# A nanobody against a DUF4280 protein, substitution by substitution

## The starting design and its footprint

The starting design was a 125-residue nanobody, modelled against a DUF4280 domain-containing protein from Negativicutes, or possibly one domain of it.

Target: MDIRYVVRGGTVQCNRGSTPTRLNLPKSHGVYVNGKAVFNDKDQAADVNVMPFGTCGVTDGPCHPILFPVWKATKEDTLIKGRPAVISQSYLSCAVGGTITITKDGQLD

Starting nanobody: QVQLQESGGGLVQAGGSLRLSCAASGGISSLNTVGWFRQAPGKEREFVAASDSSGRETYYADSVRGRFTISRDNAKNTVYLEMNSLKPEDTAVYYCAAEREVRDDNGNPVTQNFWGQGTQVTVSS

Predicted complex (target, then binder):
């Protein structure tokens, strides 16, 4: 039952996508775990933080994520630049019809 | 089972106001997030605003922050978007969208997504 913060190097998968992708954080929020920058719940922008998942099983074409505004199931009492931290159980909803979950938190054990 | 129907679109002068409504058949209390996206001709669909199930958390795109207000009326199963200080660049088809979060047999999150047909908003200069 360990809470694992998601950091640069973390990966995600859409349950309707053909491939997982690496999360991207172009500018750090200034909080680090073992030298790696931590994501907060606003780090959900398509083509900035969340890259396409190959092809989409809903549209049968290239993945173009249309994301609802924030990560869910975040650590509400841990604030990264004023917003809840993204953790290994956090997920996003794509309005096209997919659920995006953390596959690796980016912290090498 | 959930169907979303937008209304309230139309033609308005720049600086004017409109209120969009999104009626949710099947009820909005079961929906985790209800919100609005928009698509201008030749552009990608973009996020506008959203409200969580409690109505306490609201989210806005930077381009509309301070001008648009989202609200929920759970008794009427309706979400509203009050649009003030409208600009020609707000011209788009506005879509109501919603998500419902469920768990599969293993406890993993699965989201269900719903869209309305869209309503045209045109802001003349």
């Amino acid at each position: 039952m360990d809470i694992r913060y998601v950091v640069r190097g973390g990966t995600v998968q859409c349950n309707r996508g053909s491939t997982p992708t690496r999360l991207n954080l172009p500018k750090s929020h200034g909080v680090y775990v073992n030298g790696k920058a931590v994501f907060n719940d606003k780090d959900q922008a398509a083509d900035v933080n969340v890259m396409p998942f190959g092809t989409c099983g809903v549209t049968d074409g290239p993945c173009h994520p249309i994301l609802f505004p924030v990560w869910k199931a975040t650590k509400e009492d841990t604030l990264i630049k004023g917003r809840p931290a993204v953790i290994s159980q956090s997920y996003l909803s794509c309005a096209v019809g997919g659920t995006i979950t953390i596959t690796k938190d980016g912290q090498l054990d | 089972q959930v169907q979303l129907q937008e209304s309230g679109g139309g033609l308005v002068q720049a600086g004017g106001s409109l209120r969009l409504s999104c009626a949710a058949s099947g009820g909005i209390s079961s929906l985790n997030t209800v919100g609005w996206f928009r698509q201008a001709p030749g552009k990608e669909r973009e996020f506008v605003a959203a409200s969580d199930s409690s109505g306490r958390e609201t989210y806005y795109a930077d381009s509309v922050r301070g001008r648009f207000t989202i609200s929920r009326d759970n008794a009427k199963n309706t979400v509203y978007l009050e649009m003030n200080s409208l600009k020609p660049e707000d011209t788009a088809v506005y879509y109501c969208a919603a998500e419902r979060e469920v768990r599969d047999d293993n406890g993993n999150p699965v989201t269900q997504n719903f869209w309305g047909q869209g309503t045209q908003v045109t802001v003349s200069s």

All structures and binding outcomes here came from computation, and none was measured. Numbering runs sequentially along each chain and follows no antibody scheme.

The binder's T33 (CDR1), F37 and F47 (framework), and A50 and Y59 (CDR2) covered a hydrophobic target loop bearing I66, F68, P69 and V70. CDR3 lay across the target's Y91, S93, A95 and T99, and its E99 formed a salt bridge with target K72. Framework W115 rested on target A95.

Each variant was built on the best design so far, the incumbent, and compared with it. Substitutions always refer to the binder.

## CDR1 and CDR3 around target F68 and S93

The first variant was T33->S/N113->D. T33 had packed against target F68, while N113 in CDR3 hydrogen-bonded to target S93 and the C94 backbone and touched A95. Relative to the incumbent, the pair was predicted to be detrimental to binding. No reliable pose emerged, so there were no new contacts to read. Losing a methyl group or placing a charge beside the backbone could each have been responsible.

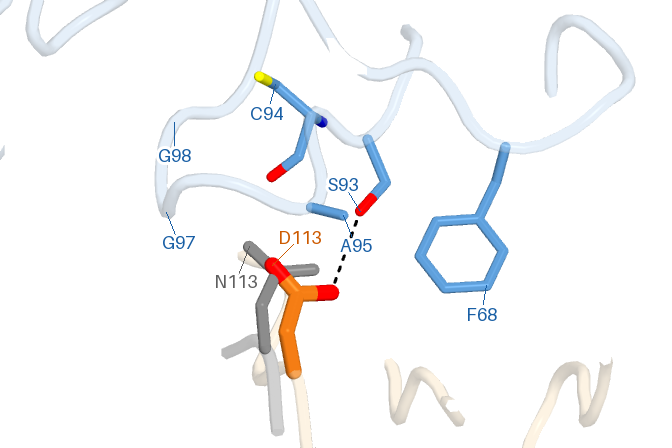
N113->D near target S93, C94 and A95, with the old side chain gray, the new one orange and target residues blue. In every panel, a dashed line is a polar contact in that particular model; only those that persist from model to model count as bonds in the text.

E101->R/V102->D changed adjacent CDR3 residues. E101 had packed against target Y91 and hydrogen-bonded to it, whereas V102 had no stable contact. With both in place, the modelled binder plausibly bound about the same. R101 lay against target K72 and Y91 without the hydrogen bond, and D102 remained unengaged. This suggested that position 101 did not depend on a negative charge.

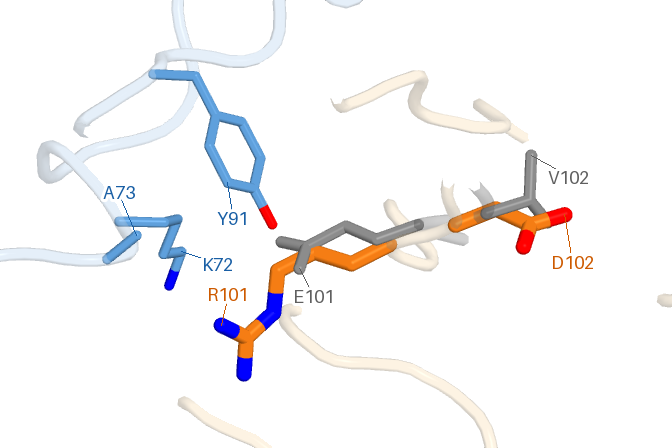
E101->R/V102->D with target K72, A73 and Y91.

V110->A shortened a CDR3 residue that only grazed target T99. The predicted call was no difference. Alanine grazed T99 too, and binder E101 gained a contact with target K72. The valine had probably contributed little.

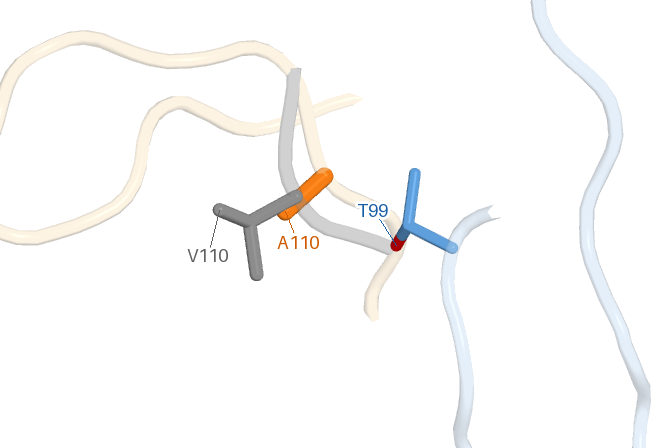
V110->A beside target T99.

A97->W put a large ring at the base of CDR3, where alanine had scarcely reached target F68. It was expected to be neutral for binding. W97 packed against F68, as did binder A50 and Y59, but binder F37 and E99 lost their contacts with it. Binder P109 gained target T99, while T111 lost its hydrogen bond to target S93. The ring seemed to redistribute contacts without net benefit.

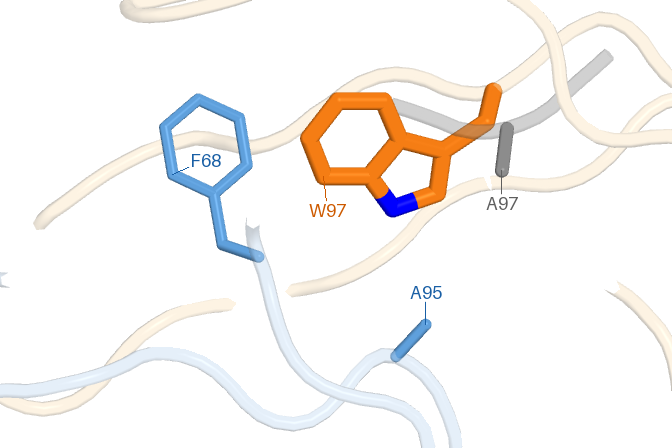
A97->W with target F68 and A95.

T33->V/T111->S altered the threonine against target F68 and a CDR3 threonine that packed on target S93 and hydrogen-bonded to S93 and T99. With this pair, the binder was predicted to bind worse. V33 still met F68. S111 kept the S93 bond and a backbone bond to T99, but lost the packing and the other T99 bond. A looser fit at 111 was one possible cause, though the change at 33 could not be excluded. The starting design remained the incumbent.

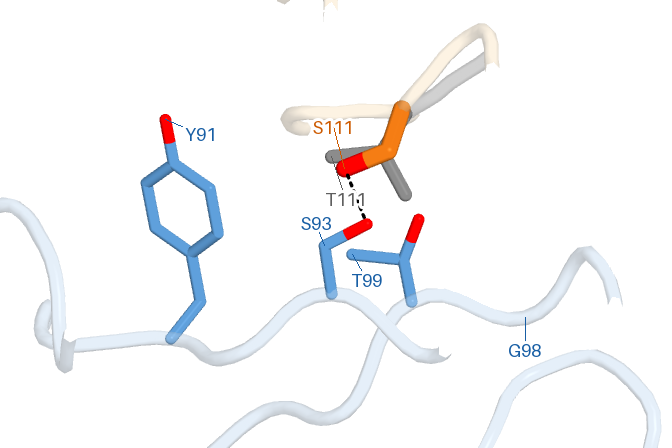
T111->S with target Y91, S93, G98 and T99.

## CDR2 and the target's loops

G55->R added a side chain where CDR2 had made no lasting contact. The computed call was better, and this variant became the incumbent. R55 formed salt bridges with target D41 and E76, packed against D41, and hydrogen-bonded to T74 and the W71 backbone. Binder D52 also paired with target K72. Arginine's long reach and multiple hydrogen-bond donors apparently suited this acidic site, despite the like charge of target R83 nearby.

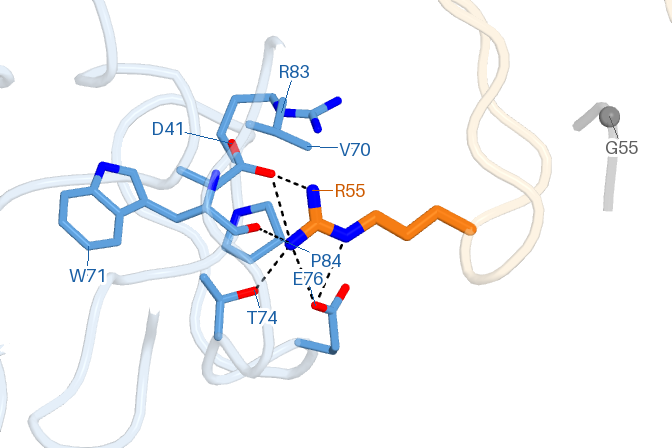
G55->R with target D41, W71, T74, E76 and R83, the old binder laid onto the new pose.

R55->Y exchanged that network of salt bridges and hydrogen bonds for an aromatic side chain. The model rated it as likely detrimental. Y55 packed against target E76 and hydrogen-bonded to the A73 backbone, and binder F37 gained target A95. Neutral tyrosine could form neither salt bridge, so charge probably mattered more here than bulk. R55 stayed.

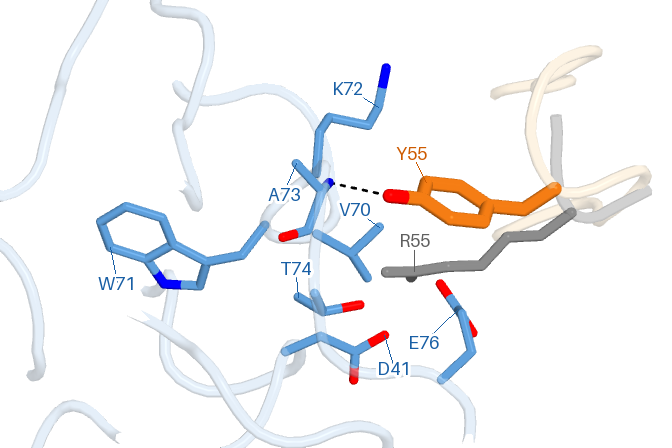
R55->Y with target D41, A73, T74 and E76.

A50->G/E101->V removed a methyl group that touched target P69 and replaced the glutamate bonded to target Y91. With both in place, predicted binding improved, and the pair was carried forward. G50 had no stable contact, and V101 packed against Y91. Binder P109 now reached target T99 and T101, while N113 gained a hydrogen bond to the target's A95 backbone. CDR3 may have settled more closely, but neither substitution was tested alone.

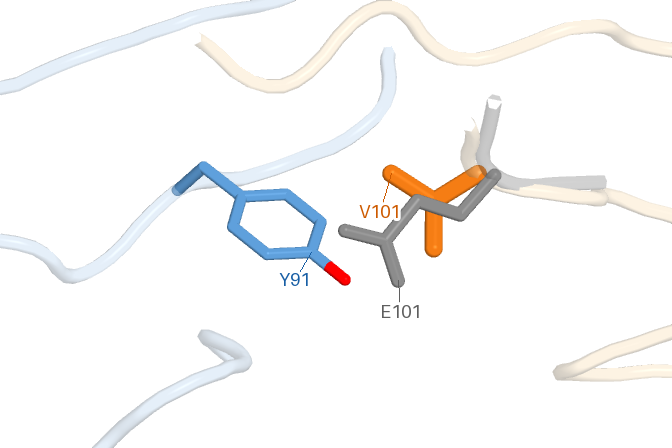
E101->V beside target Y91.

## CDR3 along the target's strands, and neighbouring CDR positions

T111->V swapped a hydroxyl for a methyl group. The threonine had packed against target Y91 and S93 and hydrogen-bonded to S93, T99 and the G98 backbone. The predicted call was worse. V111 packed against Y91, S93 and T99 but kept only its backbone bond to T99, and the contacts just gained by binder P109 and N113 disappeared. In this setting, packing apparently could not repay the lost hydrogen bonds.

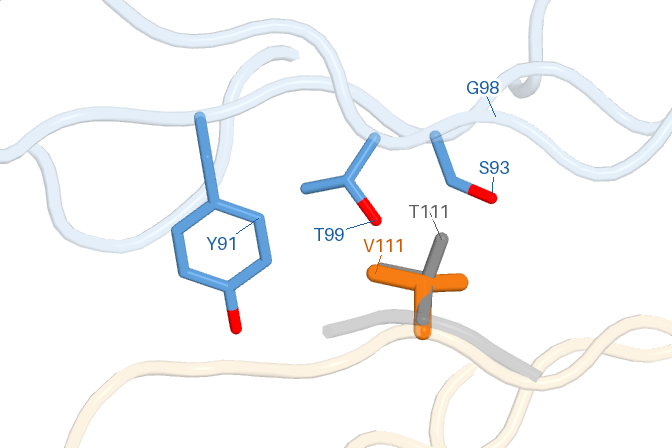
T111->V with target Y91, S93, G98 and T99.

A98->L/E99->D enlarged a residue at the fringe of target F68 and shortened the glutamate that engaged target F68, K72 and S93. The pair was computed to be roughly neutral and was not kept. L98 found no steady partner. D99 retained F68 and S93 but lost the K72 salt bridge, and binder N113 lost its bonds to the target backbone. The contacts did not explain why these losses were tolerated.

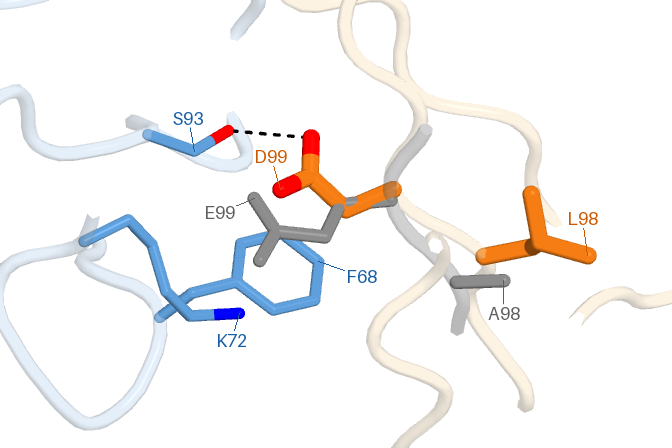
A98->L/E99->D with target F68, K72 and S93.

R55->T/P109->I replaced the arginine bridging target D41 and E76, along with the proline lying on target Y91, T99 and T101. The resulting binder was expected to bind worse. T55 made no lasting contact, and I109 kept only Y91. Losing the salt bridges fitted the tyrosine result, although reduced packing at 109 may also have contributed.

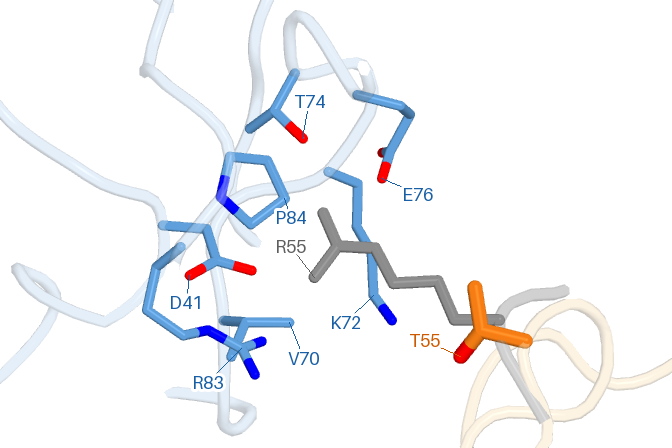
R55->T with target D41, T74, E76 and R83.

## Around target K72, S93 and A95

N32->D/E99->D combined a change in CDR1, where asparagine only brushed target K72 and Y91, with shortening of the glutamate that engaged target F68, K72 and S93. The predicted call was better, making this the incumbent. D32 still only brushed its neighbours. D99 packed against F68 and S93 and kept the S93 hydrogen bond, but lacked the salt bridge, and binder T111 lost its bond to S93. These contacts offered no clear explanation, and the credit could not be assigned to either substitution.

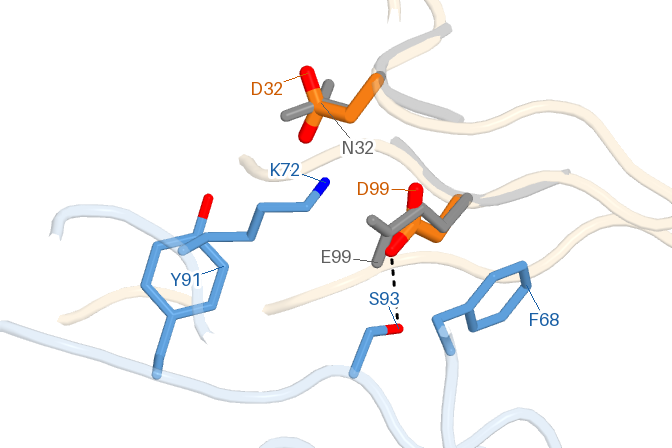
N32->D/E99->D with target F68, K72, Y91 and S93.

A97->Y returned to the alanine at the edge of target F68. Relative to the incumbent, it was predicted to be detrimental. Y97 packed against target A95, and binder F47, R55 and T111 gained contacts. However, binder D99 lost target F68 and S93, and T33 lost target P69. Like tryptophan, tyrosine appeared to displace existing contacts, this time at a net cost.

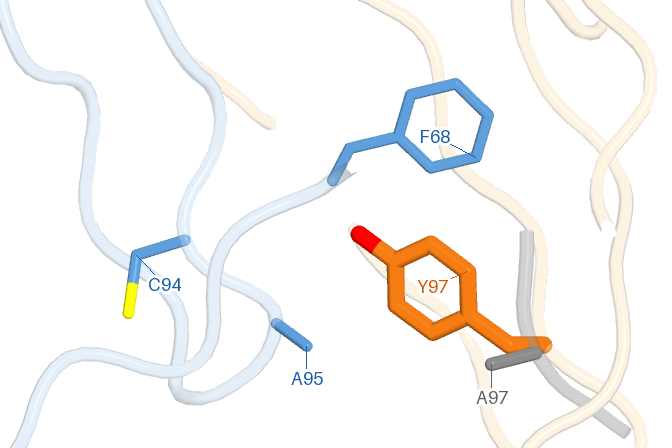
A97->Y with target F68, C94 and A95.

T111->V/N113->I made two polar CDR3 residues hydrophobic. T111 had packed against target Y91, S93 and T99 and hydrogen-bonded to T99 and the G98 backbone. N113 had bonded to target S93 and the C94 backbone and touched A95. With both substitutions, the modelled binder plausibly bound better, and it became the incumbent. V111 retained the packing and the backbone bond to T99, I113 rested on A95, and binder D32 formed a salt bridge with target K72.

Valine alone had fared worse in an earlier background, so its effect seemed to depend on context. Two nonpolar neighbours may have suited this surface better than a mixed pair, or the intervening changes at 32 and 99 may have made the hydroxyl dispensable.

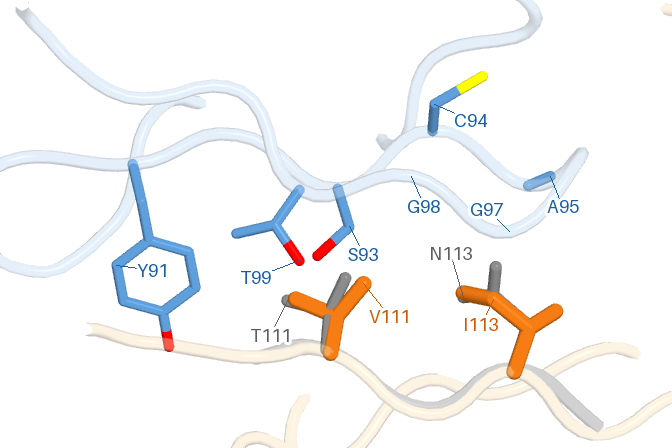
T111->V/N113->I with target Y91, S93, C94, A95 and T99.

T33->E/V111->L lengthened two side chains. T33 had packed against target F68 and P69 and hydrogen-bonded to K72, while V111 lay on target Y91, S93 and T99. The computed call was far worse. E33 kept F68 and formed a salt bridge with K72, as did binder D52, but binder D32 and D99 lost their bridges to that lysine. D99 also lost its bond to target S93. L111 shifted onto target G97 and G98, giving up its backbone bond to T99. Crowded acids, an oversized leucine, or both may have disturbed the fit.

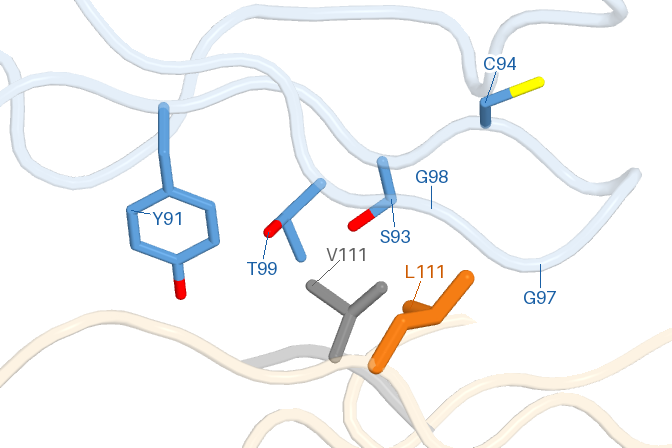
V111->L with target Y91, S93, G97, G98 and T99.

D32->T removed the CDR1 charge paired with target K72. It was predicted to be neutral for binding. T32 packed against the lysine instead, suggesting that this salt bridge was dispensable. The incumbent kept D32.

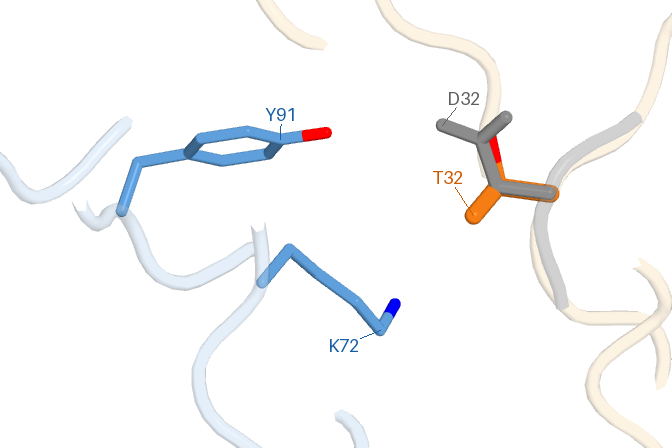
D32->T with target K72 and Y91.

## The assembled interface

The best design carried N32->D/A50->G/G55->R/E99->D/E101->V/T111->V/N113->I. It was predicted to bind far better than the start, with a confidently modelled interface.

Final nanobody: QVQLQESGGGLVQAGGSLRLSCAASGGISSLDTVGWFRQAPGKEREFVAGSDSSRRETYYADSVRGRFTISRDNAKNTVYLEMNSLKPEDTAVYYCAADRVVRDDNGNPVVQIFWGQGTQVTVSS

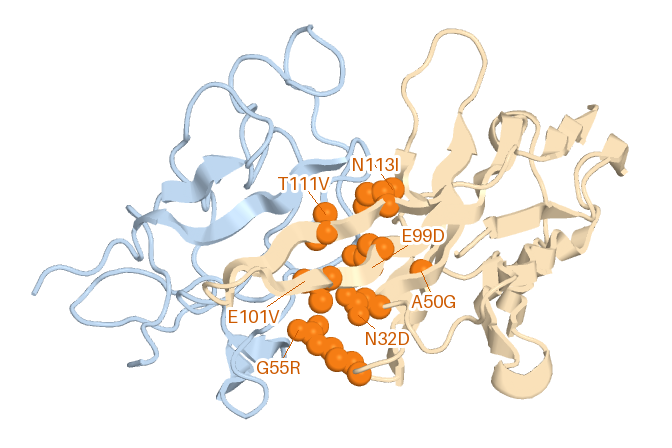
The final complex, with the target pale blue, the binder pale orange and side chains that differ from the start as orange spheres.

For this target, the predictions favored arginine at binder position 55, bridging target D41 and E76. This was the only improvement traced to a single substitution. They also favored nonpolar packing in CDR3, with V101, P109 and V111 against target Y91, and I113 joining W115 on target A95. Valine at 111 kept the backbone bond to target T99, but was favored only in the design that also had I113.

The target's hydrophobic loop stayed covered by binder T33, F37, F47 and Y59. Binder D99 engaged target S93 and, with D32, target K72, although threonine served about as well at 32. Binder E57 paired with target R83.

The predictions argued against tyrosine or threonine at 55, and found no gain from large rings at 97. Variants carrying serine or leucine at 111, aspartate at 113, isoleucine at 109 or any tested replacement of T33 also fared worse. Those changes, like threonine at 55, came only in pairs, so their individual costs remained uncertain.